A methionine projects from a helix of the sulfur reduction protein DsrE from Acidithiobacillus, offering a flexible, nonpolar side chain close to an arginine and a lysine. This surface was the target for a 63-residue minibinder. All structures and binding effects described here came from computation, and none was measured.

Target sequence: MQPTEDAEEKNILIIATSGPSTPHRCAPPFYLASVLTSMEHTVNMFFTMEGVKLMERGIPEHFSAMPGGQNIMGFIRAAKMAGVNMYVCKAALPGYGVSEDRLLPEINGIASAGDLARMITSCDQLLSL

Starting binder: DNSILSFGDSKEEALEYMREYVEEAKRQGNTAIAKIALARLLRKFRGDEEMYRGIQSLYDELN

Folding the sequences together gives this model.
């Protein structure tokens, strides 16, 4: 093992698949992303499957992961403030009834399957939550 | 400005967005992460006196 310092920041991809049907699963990906950016990593979140509904105006404002906890919009805002990049799967939008003009201004973009493939092949760490 | 539009339609709305974040960070005990986020925003807005002063005030609240 080399004793040389290896302080390089990592590029981390989080694929977020859970939405309002499983509310308790919706907050941890945002919290983890925020912690990772505090450690100087670049974090990209990619919302697909039901996860795309978390990025629709009017949805994350109206439920919490835990009774009495902050709503999901609070976690989204925290991730935005932390510098987390958030992308929405274009292909998943029609199946979940989400139109592009109703997506949150917090997103960095709508991503194709090709964009996802490039994120996967270029990241240092991949998590699916 | 695209950076302001990410947080609101005006400087006042953007600072209110950041205030809501700071208040929630205090409630959740996440002030260390919040200081790091605000420090990055101070660098981003260093050319905008109104935004810089507003963000600095929020940053100081976390100390």
């Amino acid at each position: 093992m080399q004793p040389t310092e290896d302080a390089e920041e990592k590029n981390i991809l989080i694929i977020a698949t859970s939405g309002p049907s499983t509310p308790h699963r919706c907050a941890p990906p945002f919290y983890l992303a925020s912690v990772l950016t505090s450690m100087e990593h670049t974090v990209n979140m990619f919302f697909t499957m039901e996860g795309v509904k978390l990025m629709e105006r009017g949805i994350p404002e109206h439920f919490s992961a835990m009774p009495g906890g902050q709503n999901i919009m609070g976690f989204i805002r925290a991730a935005k403030m932390a510098g987390v990049n958030m992308y929405v799967c274009k292909a998943a939008l029609p199946g979940y009834g989400v139109s592009e003009d109703r997506l949150l201004p917090e997103i960095n973009g709508i991503a194709s399957a090709g964009d996802l493939a490039r994120m996967i092949t270029s990241c240092d760490q991949l998590l699916s939550l | 400005d695209n950076s302001i539009l990410s947080f609101g339609d005006s400087k006042e709305e953007a600072l209110e967005y950041m205030r809501e974040y700071v208040e929630e960070a205090k409630r959740q005990g996440n002030t260390a992460i919040a200081k790091i986020a605000l420090a990055r925003l101070l660098r981003k807005f260093r050319g905008d006196e109104e935004m810089y002063r507003g963000i600095q005030s929020l940053y100081d609240e976390l100390n």

In the starting model, the binder's Phe7, Tyr17, Met18, Tyr21 and Leu41 gathered around that methionine, the target's Met81. The binder's Glu20 and Arg40 formed salt bridges with the target's Arg77 and Glu40, respectively. Each trial made substitutions in the binder and was compared with the working design, the best obtained up to then.

The first trial, Tyr17Asn + Tyr21Phe, changed two tyrosines of the first helix. Both lay against the target's Arg77 and Met81, with Tyr17 also hydrogen-bonding to Glu106 and Tyr21 touching Ala78. The pair was predicted to weaken binding greatly, leaving no reliable bound arrangement. Asparagine probably could not replace the ring's coverage or reach, although the hydroxyl lost at position 21 may also have mattered.

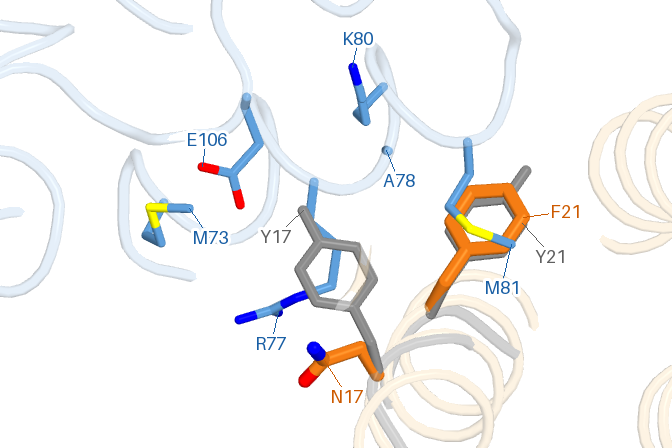
Tyr17Asn + Tyr21Phe near the target's Arg77, Met81 and Glu106, with old side chains in gray, new ones in orange and target residues in blue. Throughout, dashed lines are the polar contacts of just the one model drawn; the text goes by what most predictions agree on, which may be fewer bonds.

Ala25Ser + Asn30Asp altered a first-helix residue and one in the following loop, neither in steady contact with the target. Binding was predicted to strengthen, and this became the working design. The binder shifted, Ser25 and the backbone of Asp30 hydrogen-bonded to the target's Gln70, and the binder's Gln28 reached the backbone of Asn71. These small polar side chains seemed to help moor the binder to an exposed target loop.

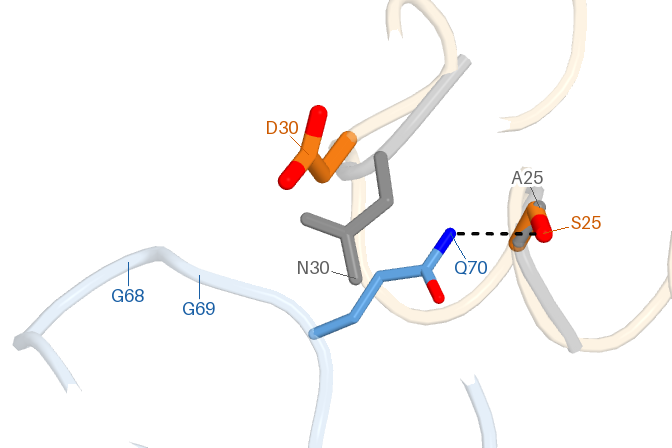
Ala25Ser + Asn30Asp beside the target's Gly68, Gly69 and Gln70.

Next came Gln28Asn + Arg40Gln. Gln28 hydrogen-bonded to the target's Asn71, while Arg40, on the second helix, now rested against the target's Ser38. The prediction was much weaker binding. Gln40 kept the Ser38 contact, but Asn28 only grazed Asn71 and Asp30 no longer packed against Gln70. The shorter amide at 28 probably lacked reach, though a positive charge had also been removed at 40.

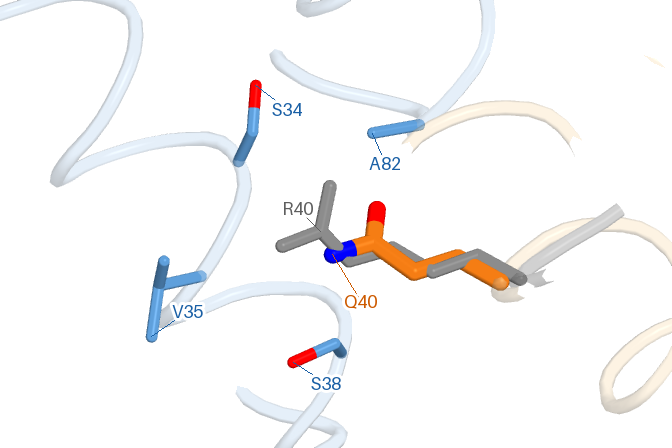
Arg40Gln near the target's Ser34, Val35, Ser38 and Ala82.

Asp30Gln + Ala37Trp replaced the loop residue bonded to the target's Gln70 and a second-helix alanine that just brushed Ala78. This was predicted to weaken binding severely, and no convincing complex emerged. Tryptophan may have been too bulky to fit against the target helix, and glutamine may have disturbed the loop contact.

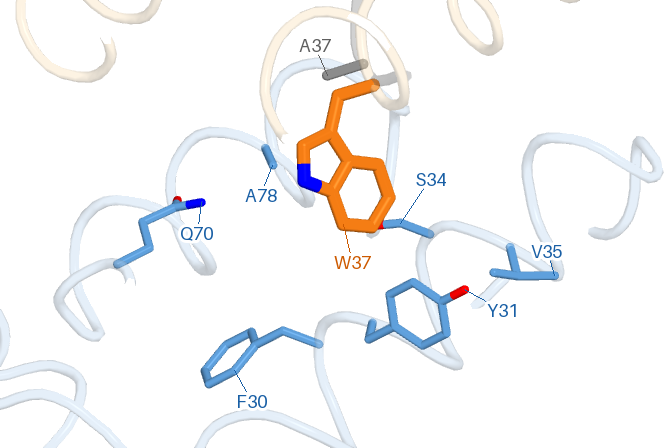
Ala37Trp near the target's Tyr31, Ser34, Val35 and Ala78.

In Glu20Ala + Gln28Ala, the glutamate had by now only a glancing contact with the target's Arg77, whereas the glutamine hydrogen-bonded to Asn71. Predicted binding fell sharply, with no dependable placement of the binder. Alanine cannot make those side-chain hydrogen bonds, a plausible cause, although the loss of an acid near Arg77 could have contributed.

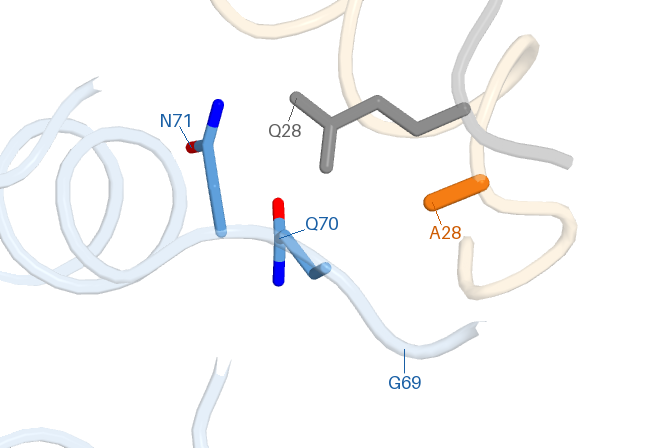
Gln28Ala beside the target's Gly69, Gln70 and Asn71.

Tyr21His + Arg40Lys exchanged the ring lying across the target's Gly74, Arg77, Ala78 and Met81, along with the arginine touching Ser38. Together they were predicted to strengthen binding, and both were kept. In a shifted pose, His21 retained all four neighbours, while Lys40 added the target's Thr37 and hydrogen-bonded to the backbone of Ala82. The binder's Ile33 also met Phe75 and Ala78. The smaller ring and slimmer cation may have let the helices settle more snugly.

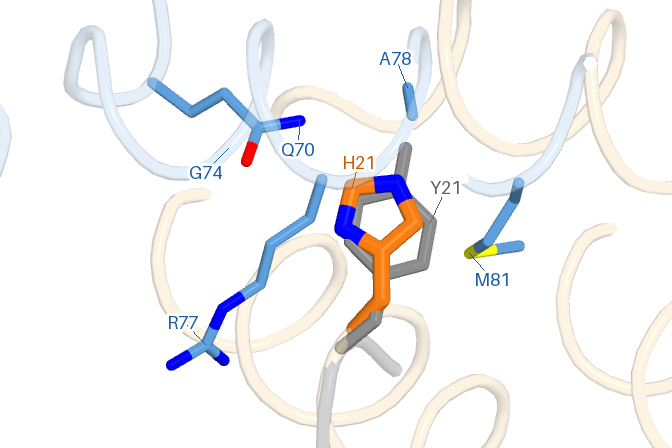
Tyr21His against the target's Gly74, Arg77, Ala78 and Met81.

Ser25Gln + Ala37Leu enlarged two small residues, the serine bonded to the target's Gln70 and the alanine now nestled against Ala78 and Met81. A large weakening of binding was predicted, and the complex could not be modelled with confidence. As with tryptophan, crowding at 37 was a likely explanation, but glutamine could also have overshot the serine's partner.

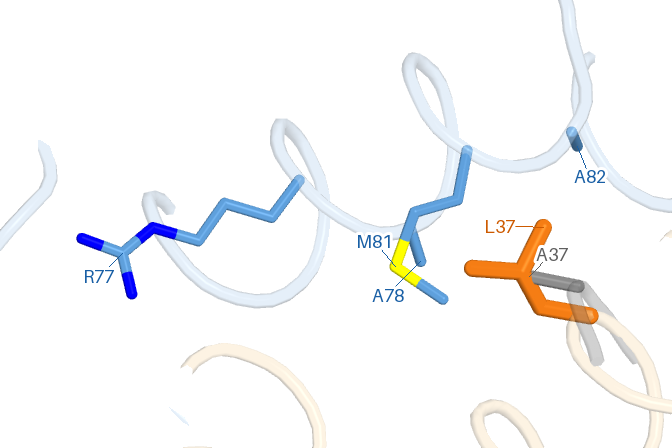
Ala37Leu near the target's Ala78, Met81 and Ala82.

His21Tyr + Asp30Asn restored two starting residues. His21 covered the target helix from Gly74 to Met81, and Asp30 touched Gly69 and hydrogen-bonded to both the side chain and backbone of Gln70. The reversal was predicted to weaken binding greatly. The binder moved, Asn30 left the loop for a faint contact with the target's Tyr31, and Ser25 and Gln28 lost hydrogen bonds. Aspartate, a strong acceptor for backbone NH groups, may have helped hold this network together, though the larger ring could share the blame.

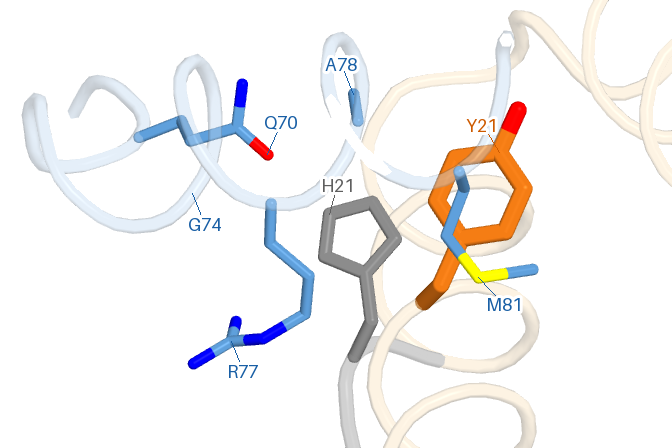
His21Tyr near the target's Gly74, Arg77, Ala78 and Met81.

Phe7Gly + Asp30Lys removed a loop phenylalanine resting on the target's Lys80 and Met81 and reversed the charge beside Gln70. Binding was predicted to be far weaker, with no credible docking. Glycine offers no side chain for packing and lysine cannot accept the aspartate's side-chain hydrogen bond, so both ends of the interface probably suffered.

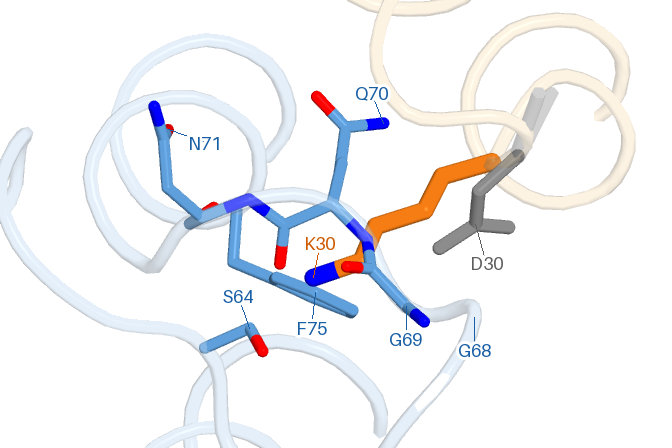
Asp30Lys beside the target's Gly69, Gln70 and Asn71.

Glu20Asp + Lys44Asp involved a residue that skimmed the target's Arg77 and a second-helix residue with no lasting partner. The pair was predicted to strengthen binding and entered the working design. Asp20 still only skimmed Arg77 and Asp44 found no steady partner, so the contacts did not explain the gain.

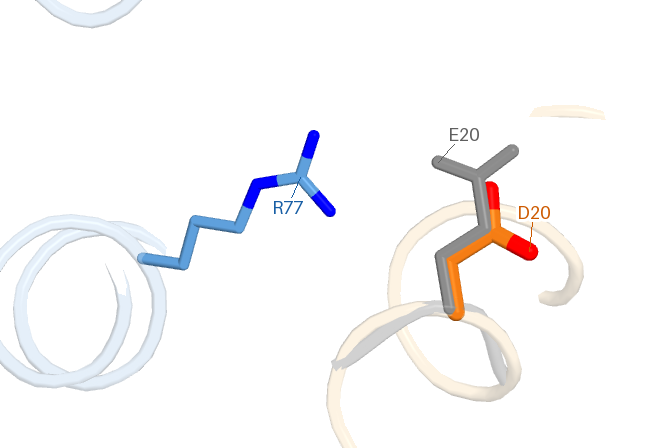
Glu20Asp near the target's Arg77.

Gln28Asn + Ile36Val trimmed one carbon from each side chain. Gln28 touched the target's Gln70 and bonded to the Asn71 backbone, while Ile36 packed against Tyr31, Ser34 and Val35. The models predicted a steep decline in binding. Asn28 lost the hydrogen bond and Val36 lost Tyr31, suggesting that reach mattered. New bonds from the binder's Glu24 to Asn71 and Arg77 did not compensate.

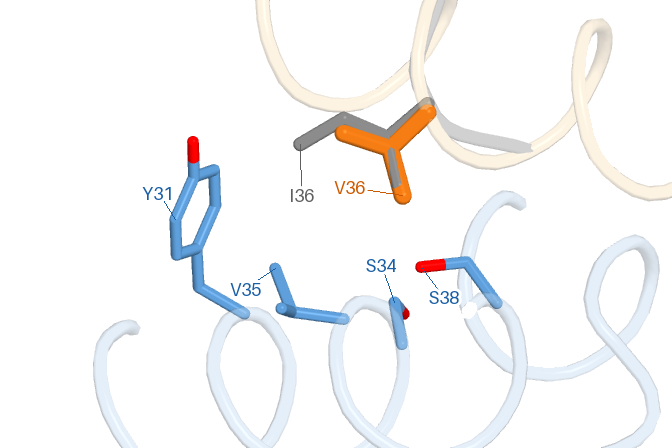
Ile36Val near the target's Tyr31, Ser34 and Val35.

Phe7Arg + Met18Leu changed two neighbours of the target's Met81, of which Phe7 also touched Lys80. This trial was predicted to weaken binding. Leu18 still met Met81, but Arg7 retained only Lys80. A cation beside a lysine was probably a poor replacement for a nonpolar ring, though leucine's branched shape might also have cost something.

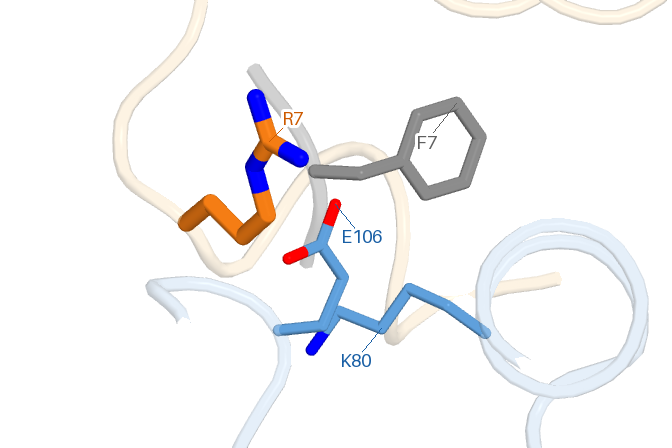
Phe7Arg near the target's Lys80 and Glu106.

Phe7Met + His21Tyr revisited the ring on the target's Lys80 and Met81 and the histidine over Gly74 and Ala78. Much weaker binding was predicted. Met7 made no stable contact, while Tyr21 kept the histidine's neighbours and added hydrogen bonds to Gln70 and the Gly74 backbone. Extra bonds thus did not guarantee a better design, perhaps because they could not offset the packing lost at 7.

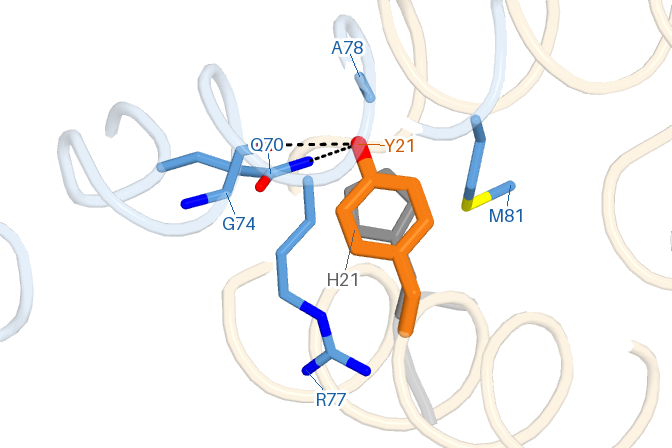
His21Tyr near the target's Gln70, Gly74, Arg77 and Met81.

Tyr17Leu + Asp30Met put nonpolar side chains in place of the residues hydrogen-bonded to the target's Glu106 and Gln70. The change was predicted to weaken binding drastically, and the binder's position became uncertain. Neither replacement could reproduce those side-chain bonds, which probably mattered at these polar edges.

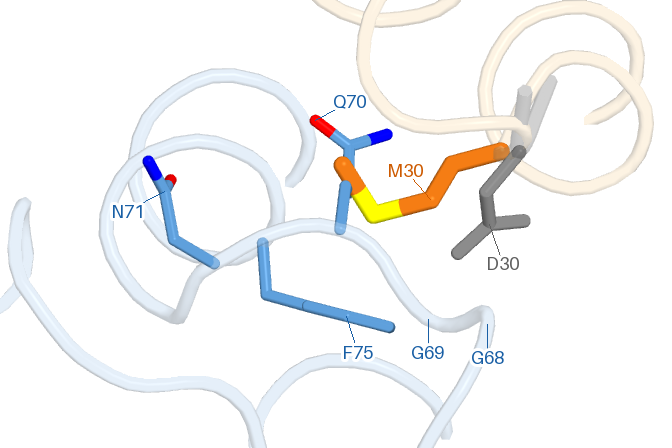
Asp30Met beside the target's Gly69, Gln70 and Asn71.

Gly8Arg + Asn63Gln changed a loop residue next to Phe7 and the binder's C-terminal residue, both without steady target contacts. Stronger binding was predicted, and the pair was carried forward. Neither new side chain engaged the target, but the binder's Asn2 gained a hydrogen bond to the Met81 backbone, and Phe7 traded Met81 for Pro105 and Glu106. Replacing a flexible glycine may have reshaped the N-terminal loop, an indirect and unproven explanation.

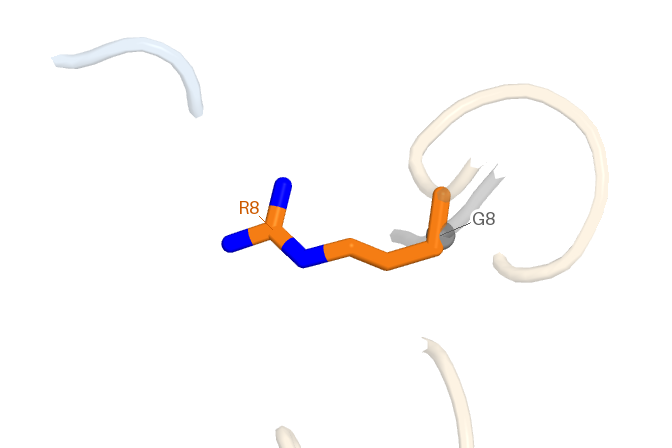
Gly8Arg, with no target residue close enough to be drawn.

Gln28Gly + Asp30Glu altered two residues that gripped the target's Gly69 to Asn71 loop. Binding was predicted to weaken substantially. Gly28 lost contact, Glu30 kept only a bond to the Gln70 backbone, and Ser25 and Lys40 lost hydrogen bonds. The binder's Asp44 also came near the like-charged Glu40 of the target. Keeping an acid at 30 was apparently insufficient once it was longer and Gln28 was gone.

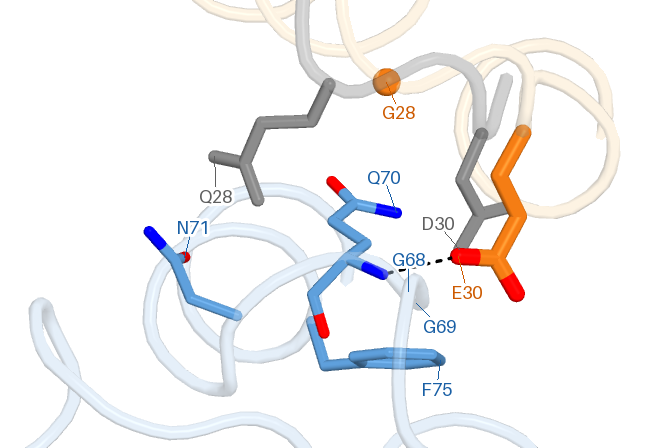
Gln28Gly + Asp30Glu beside the target's Gly69, Gln70 and Asn71.

Asn2Leu + Phe7Met replaced the asparagine bonded to the target's Met81 backbone and the ring against Lys80, Pro105 and Glu106. These substitutions were predicted to weaken binding. Leu2 only brushed the target's Asn108 and Gly109, and Met7 again found no steady partner. Leucine lacks the amide for that bond, and flexible methionine seemed unable to stand in for a flat ring.

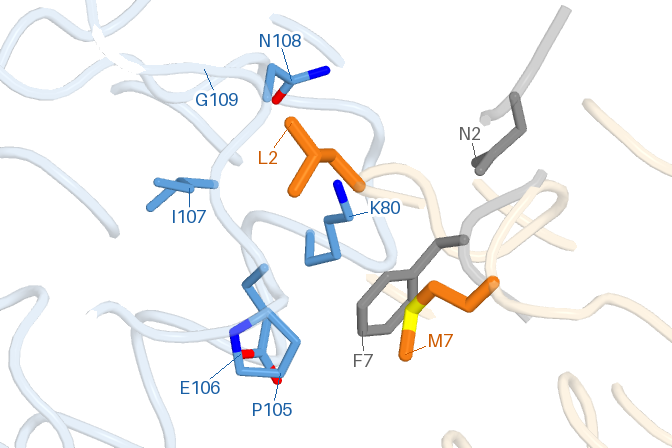
Asn2Leu + Phe7Met near the target's Lys80, Pro105, Glu106 and Asn108.

The best design overall carried Ala25Ser + Asn30Asp, Tyr21His + Arg40Lys, Glu20Asp + Lys44Asp and Gly8Arg + Asn63Gln. It was predicted to bind far more strongly than the starting binder, with a confidently modelled interface.

Final binder: DNSILSFRDSKEEALEYMRDHVEESKRQGDTAIAKIALAKLLRDFRGDEEMYRGIQSLYDELQ

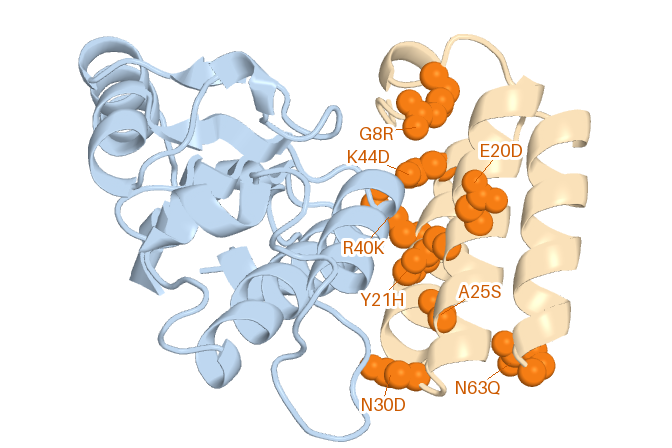
The final complex, with the target in pale blue, the binder in pale orange and side chains that differ from the start as orange spheres.

Because substitutions came in pairs, the preferences at single positions remained inferences. The predictions favored surrounding the target's Met81 with the binder's Ile4, Tyr17, Met18, His21, Ala37, Leu38 and Leu41. Within that group, they favored a hydroxyl-bearing ring at 17 to reach Glu106, a compact ring at 21 and a very small side chain at 37. Nearby, the best models had phenylalanine at 7 against Lys80 and Pro105, and an amide at 2 for the Met81 backbone.

At the target's Gly69 to Asn71 loop, the predictions favored polar side chains of particular lengths: serine at 25, glutamine at 28 and aspartate at 30. Along the binder's second helix, they favored isoleucines at 33 and 36 against the target's Tyr31 and its neighbours, lysine at 40 for the Ala82 backbone, and Arg43 paired with the target's Glu40. The changes to avoid, by these predictions, were adding bulk at 37, shortening 28, returning to tyrosine at 21, removing the ring at 7 or 17, and replacing Asp30, even with a close chemical relative.